A helical minibinder against a LuxR family regulator

The surface covered by the starting minibinder lay near the N-terminus of its target, a two-component transcriptional regulator of the LuxR family from Bacillales. There a helix and its neighbouring segments presented a hydrophobic strip edged with charged side chains, against which the binder laid its first and third helices. All structures and binding outcomes described here were predicted by computer, and none was measured.

Target sequence: MTNIKILVCDDHEILRKGIVELLNLQEGMEVIGEAVNGLEAVTHTEKLEPDVVLMDIQMPDYNGLEAVKKIREQNQEVKIIMLTVSDEEKDLYTSIKNGANGYLLKNMNLNDLFAHIHGVLKGEASFSPGLANKLLYEFKSMAERLQSQKGSQYNLSDREMDVLELVVKGYSNEEIGDLLFISQHTVKKHLGNILQKLHVKNRYQAANFAVKEGLIDDQE

Starting binder sequence: MTEEEKIKKRHYAVRQAAIALNYIDSVMEYYKGQFSEKTKRMLEDKKDQLLDLYDNSGKYTADEFKDRALKLLDEVFEIVRKQLEANKQ

Structure prediction before any mutation:
């Protein structure tokens, strides 16, 4: 019965006016403040205590991703919906990691806007059509990057990581070559590069180093 | 401001106006059963003015374009607001 209190954070003057006007036409909703940069978004959230923050990702001086992170340091209850102009946004994963509850396209229709606002207040995740699939793709890519991230600390290529994993598991160079569809000579070359990059002297030391440093999980 | 920066600022405003035109379409669709025919024609006239501004953006500086677009948006939402208020009596 009380109005949903909304803070709109966007440095795009034409778009911000449009969104504010759209929301204020809807019964049950009220824009209680505006912000034109990430710092204002943080301070106005603290001051005004909105129910929902609509947050543009790309704002000057203090972007929306940093603003979400800062808001979450002090407020876990406010619902934060990120706004973007396209579904190609690389920062989708980061926005959710930083504490956003939803992710919408700015060119959405009014039904979608109102439904997503109501949805996050009910505890639902709120994504424009197609962005849910992008989120799943980002999680899949993140999992792949985490597995390879430890190898990049030592400048190991993907192929070198493949070889090292099989070495840890006890495969011979011939078996590694067969599994990876490369010659035994190429396996030996990769192993030589691995030894140099890990600063170890031999195959057995490389295997032990990889397990010790967490490059390869030895738990079968 | 460099000439390149002035051009980028105008292009930025023009991209916002394209999205704002979609907002006008969404408003007209969402509230269509609540608009008189006179109101529909007034809104279409304002949308056509914003579309003309958008199509001729090269004739304006970024600030001139922005100010004209904001004025048209003010007029659109005033028309919508007046209609919705009249429906509540």
């Amino acid at each position: 019965m009380t109005n949903i209190k909304i803070l709109v954070c966007d440095d795009h003057e034409i778009l911000r006016k449009g969104i504010v006007e759209l929301l204020n036409l809807q019964e049950g909703m009220e824009v209680i403040g505006e912000a034109v940069n990430g710092l204002e978004a943080v301070t106005h959230t603290e001051k005004l205590e909105p129910d929902v923050v609509l947050m543009d990702i790309q704002m000057p001086d203090y972007n929306g991703l940093e603003a979400v992170k800062k808001i979450r340091e002090q407020n876990q209850e406010v619902k934060i919906i990120m706004l973007t102009v396209s579904d190609e946004e690389k920062d989708l994963y980061t926005s959710i990691k930083n504490g956003a509850n939803g992710y919408l396209l700015k060119n959405m229709n009014l039904n979608d806007l109102f439904a997503h606002i109501h949805g996050v207040l009910k505890g639902e995740a709120s994504f424009s059509p197609g962005l849910a699939n992008k989120l799943l793709y980002e999680f899949k890519s993140m999992a792949e990057r985490l597995q390879s991230q430890k190898g990049s600390q030592y400048n190991l290529s993907d192929r070198e990581m493949d070889v090292l994993e099989l070495v840890v598991k006890g495969y011979s160079n011939e078996e590694i070559g067969d599994l990876l569809f490369i010659s035994q000579h190429t396996v030996k070359k990769h192993l030589g590069n691995i030894l140099q990059k890990l600063h170890v002297k031999n195959r057995y030391q490389a295997a032990n180093f990889a397990v010790k440093e967490g490059l390869i999980d030895d738990q079968e | 401001m460099t000439e390149e920066e002035k051009i980028k600022k105008r292009h930025y405003a023009v991209r916002q106006a394209a999205i704002a035109l979609n907002y006008i379409d969404s408003v007209m669709e969402y509230y269509k059963g609540q608009f008189s025919e006179k109101t529909k024609r007034m809104l279409e006239d304002k949308k056509d003015q914003l579309l003309d501004l958008y199509d001729n953006s090269g004739k304006y500086t970024a600030d001139e374009f922005k100010d004209r677009a904001l004025k048209l948006l003010d007029e659109v939402f005033e028309i919508v607001r007046k209609q919705l208020e009249a429906n509540k009596q």

Each mutant of the binder was compared with the template, meaning the best design up to that point.

The first mutant carried A13Y in helix 1, where alanine only grazed target I14. The substitution was predicted to strengthen binding, and the mutant became the template. The tyrosine lay against target I14 and hydrogen-bonded to target E13, probably suiting this edge of the strip because it offered both a nonpolar ring and a polar tip.

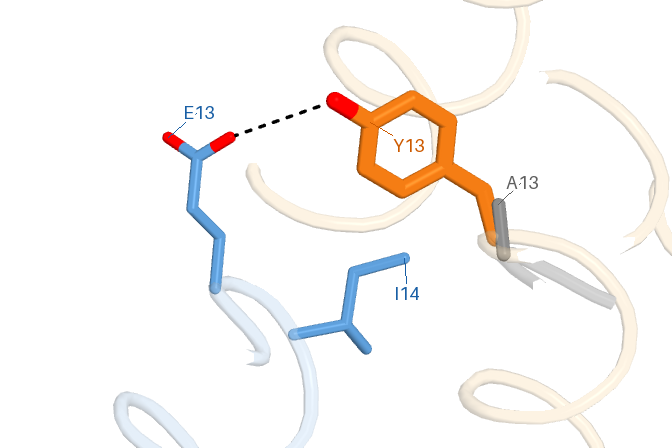
A13Y beside target E13 and I14, with the old side chain gray, the new one orange and target residues blue. Throughout, dashed lines are the polar contacts of just the one model drawn; some don't hold up in repeat predictions, and the text doesn't count them.

L70A shortened a helix 3 leucine that rested on target I14 and K17. Predicted binding weakened, and leucine was retained. Alanine reached only K17, and binder A69 also lost touch with I14, suggesting that the longer side chain helped seat helix 3 on the strip.

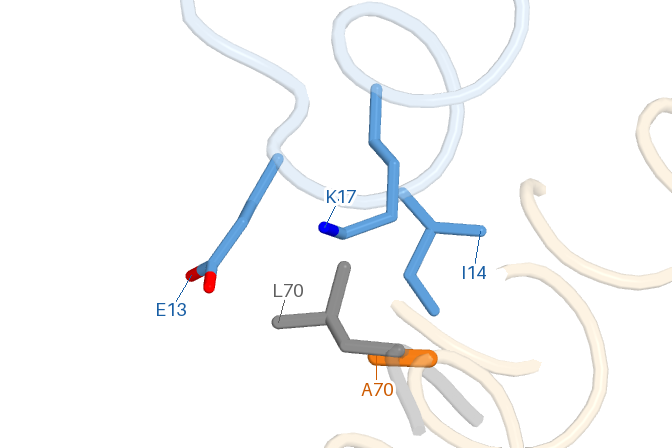
L70A with target E13, I14 and K17.

Y30W enlarged a helix 1 ring that lay against target L110, N111 and F114. Binding was predicted to stay about the same, so the template stood. Tryptophan touched the same residues, and either aromatic ring apparently covered this patch adequately.

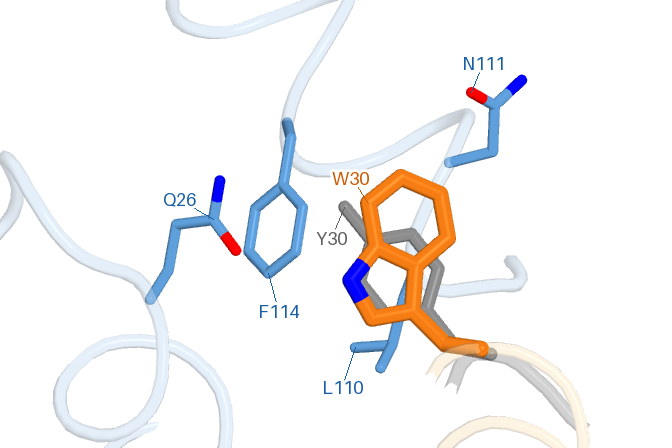
Y30W with target Q26, L110, N111 and F114.

Q16M/Y30I changed that tyrosine together with a helix 1 glutamine, which touched target H12, I14 and L15 and hydrogen-bonded to the backbone of E13, I14 and L15. The pair was predicted to weaken binding greatly and was dropped. Methionine kept the packing and reached target V85 but made none of those hydrogen bonds, while isoleucine held only target L110. Backbone NH groups in the first turn of a helix lack partners within it, so glutamine plausibly supplied a cap that methionine could not. Either substitution may have contributed to the loss.

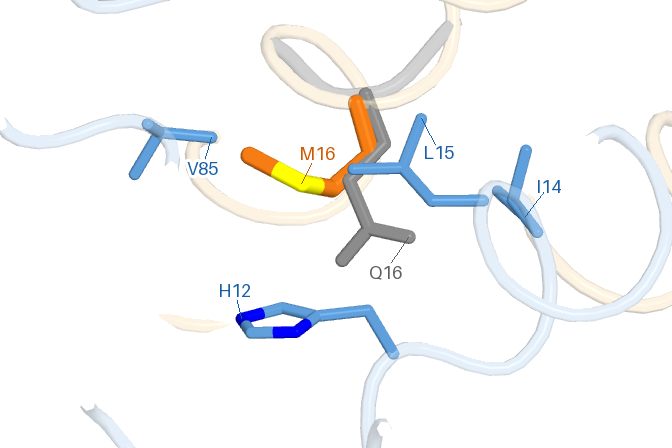
Q16M with target H12, I14, L15 and V85, the old binder overlaid on the new pose.

In Q16L/L73I, the same glutamine was replaced along with a helix 3 leucine that leaned on target K17. Modelled binding fell sharply, and the template was kept. The mutant could not be placed reliably on the target, so its contacts were unknown. Leucine's inability to form side-chain hydrogen bonds offered one explanation, although the β-branched isoleucine might also have fitted poorly.

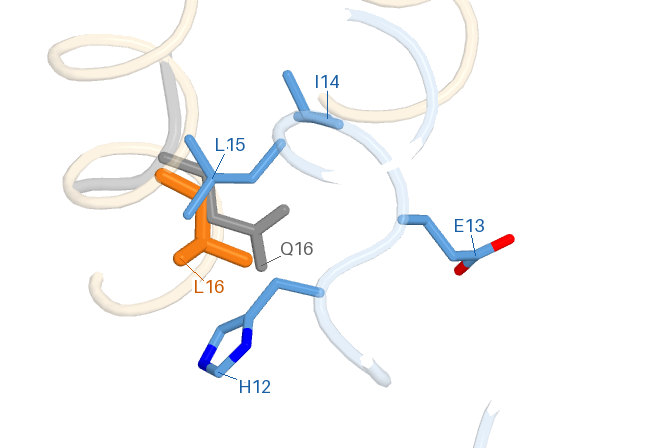
Q16L overlaid on the template's pose, with target H12, E13, I14 and L15.

Y31H/L70V altered a helix 1 tyrosine in contact with target L25 and the leucine spanning target I14 and K17. A large weakening was predicted, and neither substitution was kept. Histidine found no stable partner, and valine only skimmed I14 and K17. The smaller residues probably thinned the nonpolar cover at both ends of the strip.

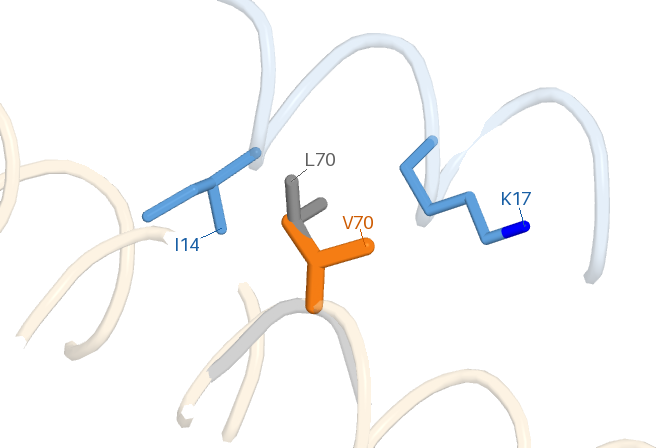
L70V with target I14 and K17, the old binder overlaid on the new pose.

R81M replaced a helix 3 arginine that had paired with target E21 in the starting design but merely brushed target L25 in the template. It was predicted to weaken binding greatly, so arginine stayed. Methionine brushed L25 too, while binder Y31 lost its contact with that residue. These small changes did not explain so large an effect, though losing a positive charge near acidic target residues may have mattered.

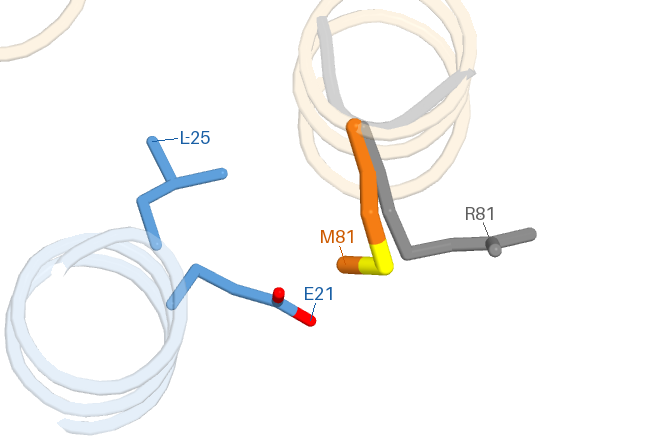
R81M with target E21 and L25, the old binder overlaid on the new pose.

L73K put a charge in place of the leucine against target K17. Computed binding was much weaker, and the mutant was set aside. The lysine touched target K17 and G18, but binder D74 lost its salt bridge to K17 and binder Y13 its hydrogen bond to target E13. A positive charge pressed against another lysine probably unsettled the surrounding interface.

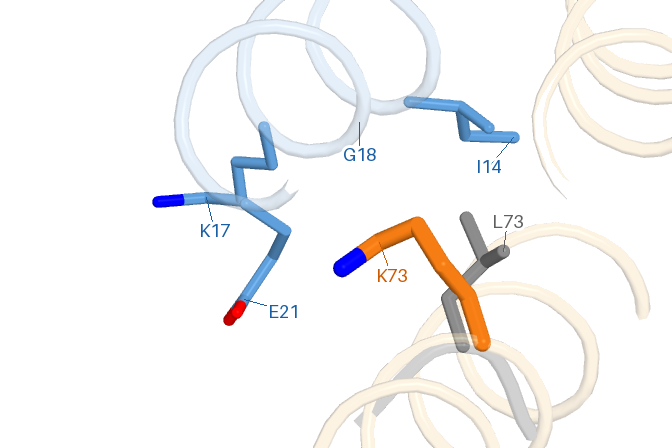
L73K with target I14, K17, G18 and E21, the old binder overlaid on the new pose.

Q16L/Y30D exchanged the backbone-binding glutamine and the tyrosine over target L110, N111 and F114. This combination was predicted to weaken binding severely and was discarded. No dependable bound arrangement emerged. Loss of the helix cap and a carboxylate facing a largely nonpolar patch were both plausible causes, but they could not be separated.

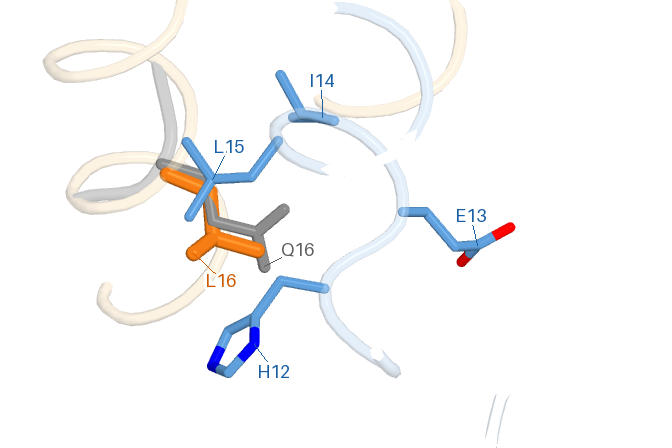
Q16L from Q16L/Y30D, overlaid on the template's pose beside target H12, E13, I14 and L15.

L84K changed a leucine late in helix 3 that scarcely reached target L25. Predicted binding was essentially unchanged, and the template remained. Lysine packed against L25, presumably through its methylene groups, and this peripheral site may have let its charge stay in solvent.

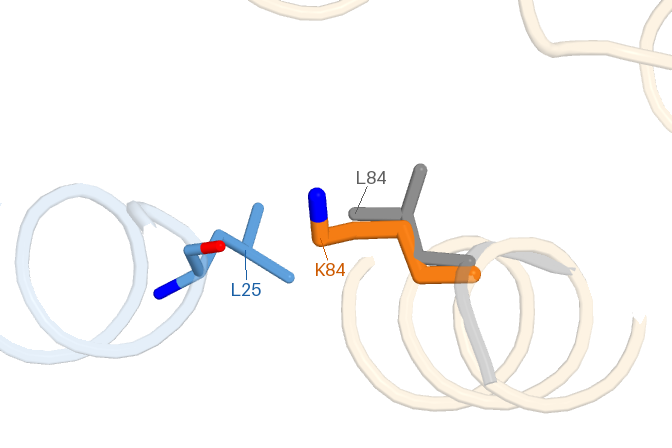
L84K with target L25, the old binder overlaid on the new pose.

G58S/V80A replaced a helix 2 glycine that had no lasting target contact and a helix 3 valine that sat on target L25. Together they were predicted to strengthen binding, and both joined A13Y in the template. Serine hydrogen-bonded to target S172 and E174 and touched E175, on a second patch in the target's C-terminal region. Alanine still met L25, as binder L84 now did. The gain might have come from the new contacts, a firmer helix without glycine or a closer fit around L25, and neither substitution could be credited alone.

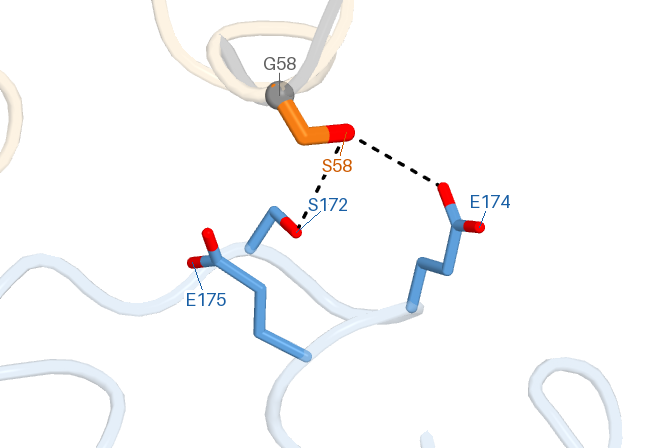
G58S with target S172, E174 and E175, the old binder overlaid on the new pose.

R81K exchanged the arginine, now in slight contact with target E21 and L25, for another basic residue. Little change in binding was predicted, and the substitution was not adopted. Lysine only grazed L25. Its tolerance, set against the earlier methionine result, suggested that charge mattered here more than a particular contact.

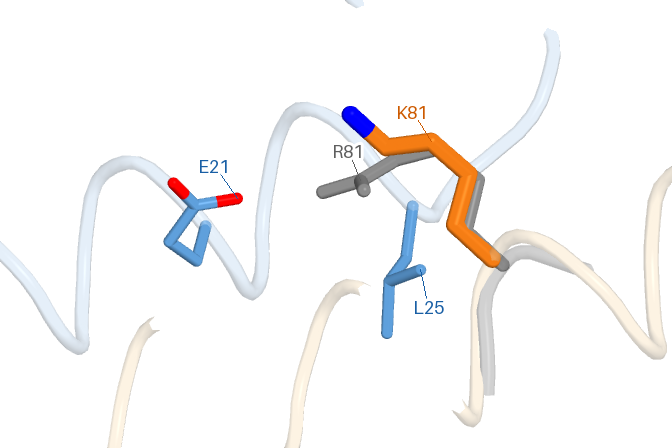
R81K with target E21 and L25.

H11V/L21R altered two helix 1 residues facing the second patch. The histidine lay against target K169, G170 and Y171 and hydrogen-bonded to E175, while the leucine touched target Y204. Modelled binding held about level, leaving the template in place. Neither new residue kept a steady contact, and binder R10 lost its salt bridge to E175, so these interactions appeared to contribute little.

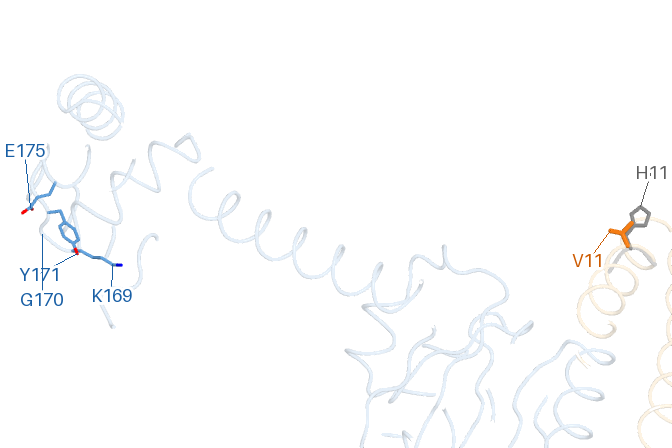
H11V with target K169, G170, Y171 and E175.

Y12S/A80V removed a helix 1 ring that rested on target H12 and hydrogen-bonded to the backbone of target D11, and restored valine where alanine met target L25. The mutant was predicted to bind about as well as the template and was not carried forward. Serine hardly reached H12, and valine packed against L25. Unless opposing effects cancelled, neither the ring nor the smaller residue at position 80 was essential.

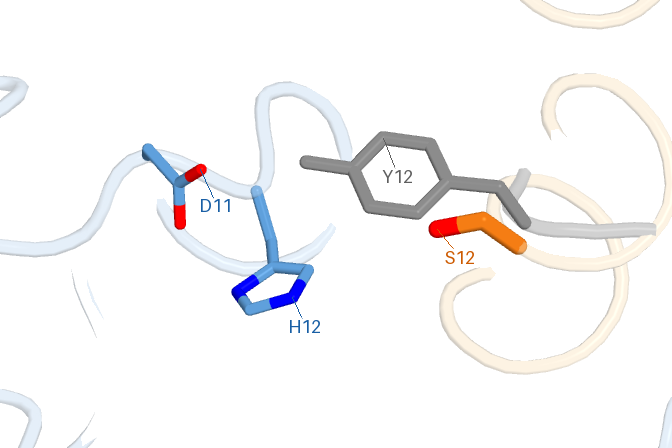
Y12S with target D11 and H12.

H11M/A18Y replaced the histidine bonded to target E175 and a helix 1 alanine whose backbone hydrogen-bonded to target N208. The prediction showed no appreciable shift in binding, and the template was retained. Neither replacement engaged the target consistently, and binder R10, V14 and R15 lost contacts as well, again implying a permissive second patch.

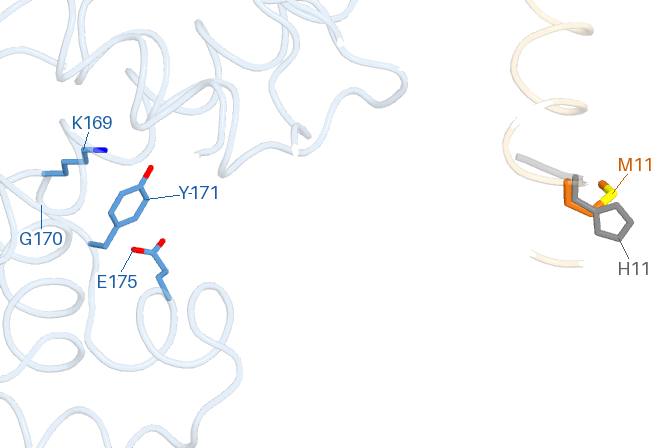
H11M with target K169, G170, Y171 and E175.

S58Y placed a bulky ring where serine met target S172, E174 and E175. Binding was expected to remain much the same, and serine was kept. Tyrosine made no persistent contact, so the serine's hydrogen bonds seemed dispensable. Any benefit at this position may have come simply from replacing a flexible glycine.

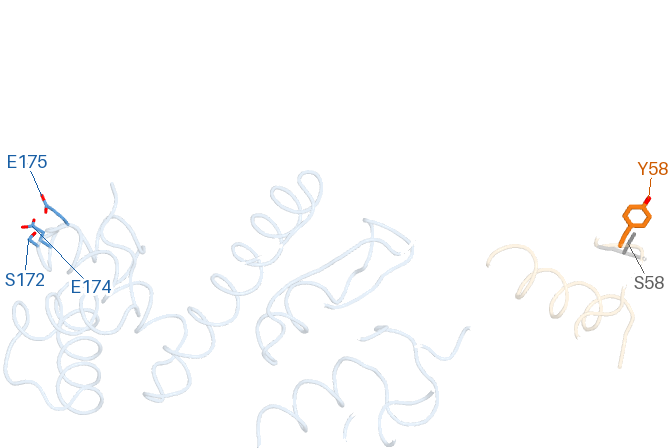
S58Y with target S172, E174 and E175.

The best design overall was A13Y/G58S/V80A. It was predicted to bind far more strongly than the starting design, and its interface was modelled with confidence.

Final binder sequence: MTEEEKIKKRHYYVRQAAIALNYIDSVMEYYKGQFSEKTKRMLEDKKDQLLDLYDNSSKYTADEFKDRALKLLDEVFEIARKQLEANKQ

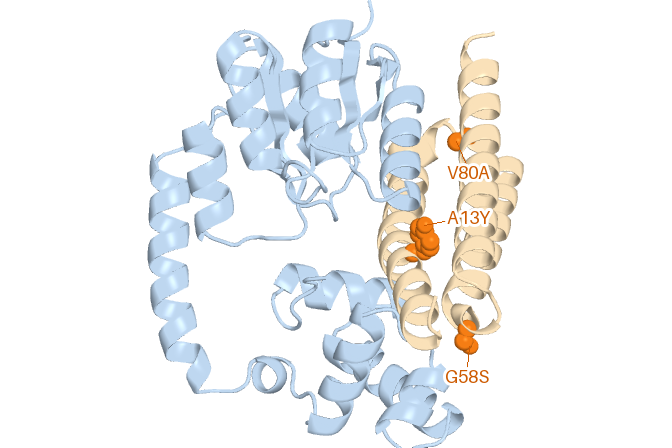
The final complex, with the target pale blue, the binder pale orange and the side chains changed by A13Y/G58S/V80A as orange spheres.

Against this target, the predictions favored a binder anchored on the N-terminal hydrophobic strip. On the binder, that meant tyrosine at 13, leucines at 70 and 73, and a positive charge at 81. Double mutants also pointed to a backbone-bonding glutamine at 16, an aromatic ring at 30 and possibly tyrosine at 31. Binder Y23 and F77 covered the middle of the strip but were never varied. Serine at 58 and alanine at 80 were favored as a pair, although each could be replaced, and positions 11, 12, 18, 21 and 84 appeared tolerant. The changes to avoid, as modelled, were nonpolar replacements for Q16, smaller side chains at 70, a positive charge at 73 beside target K17, and loss of the charge at 81.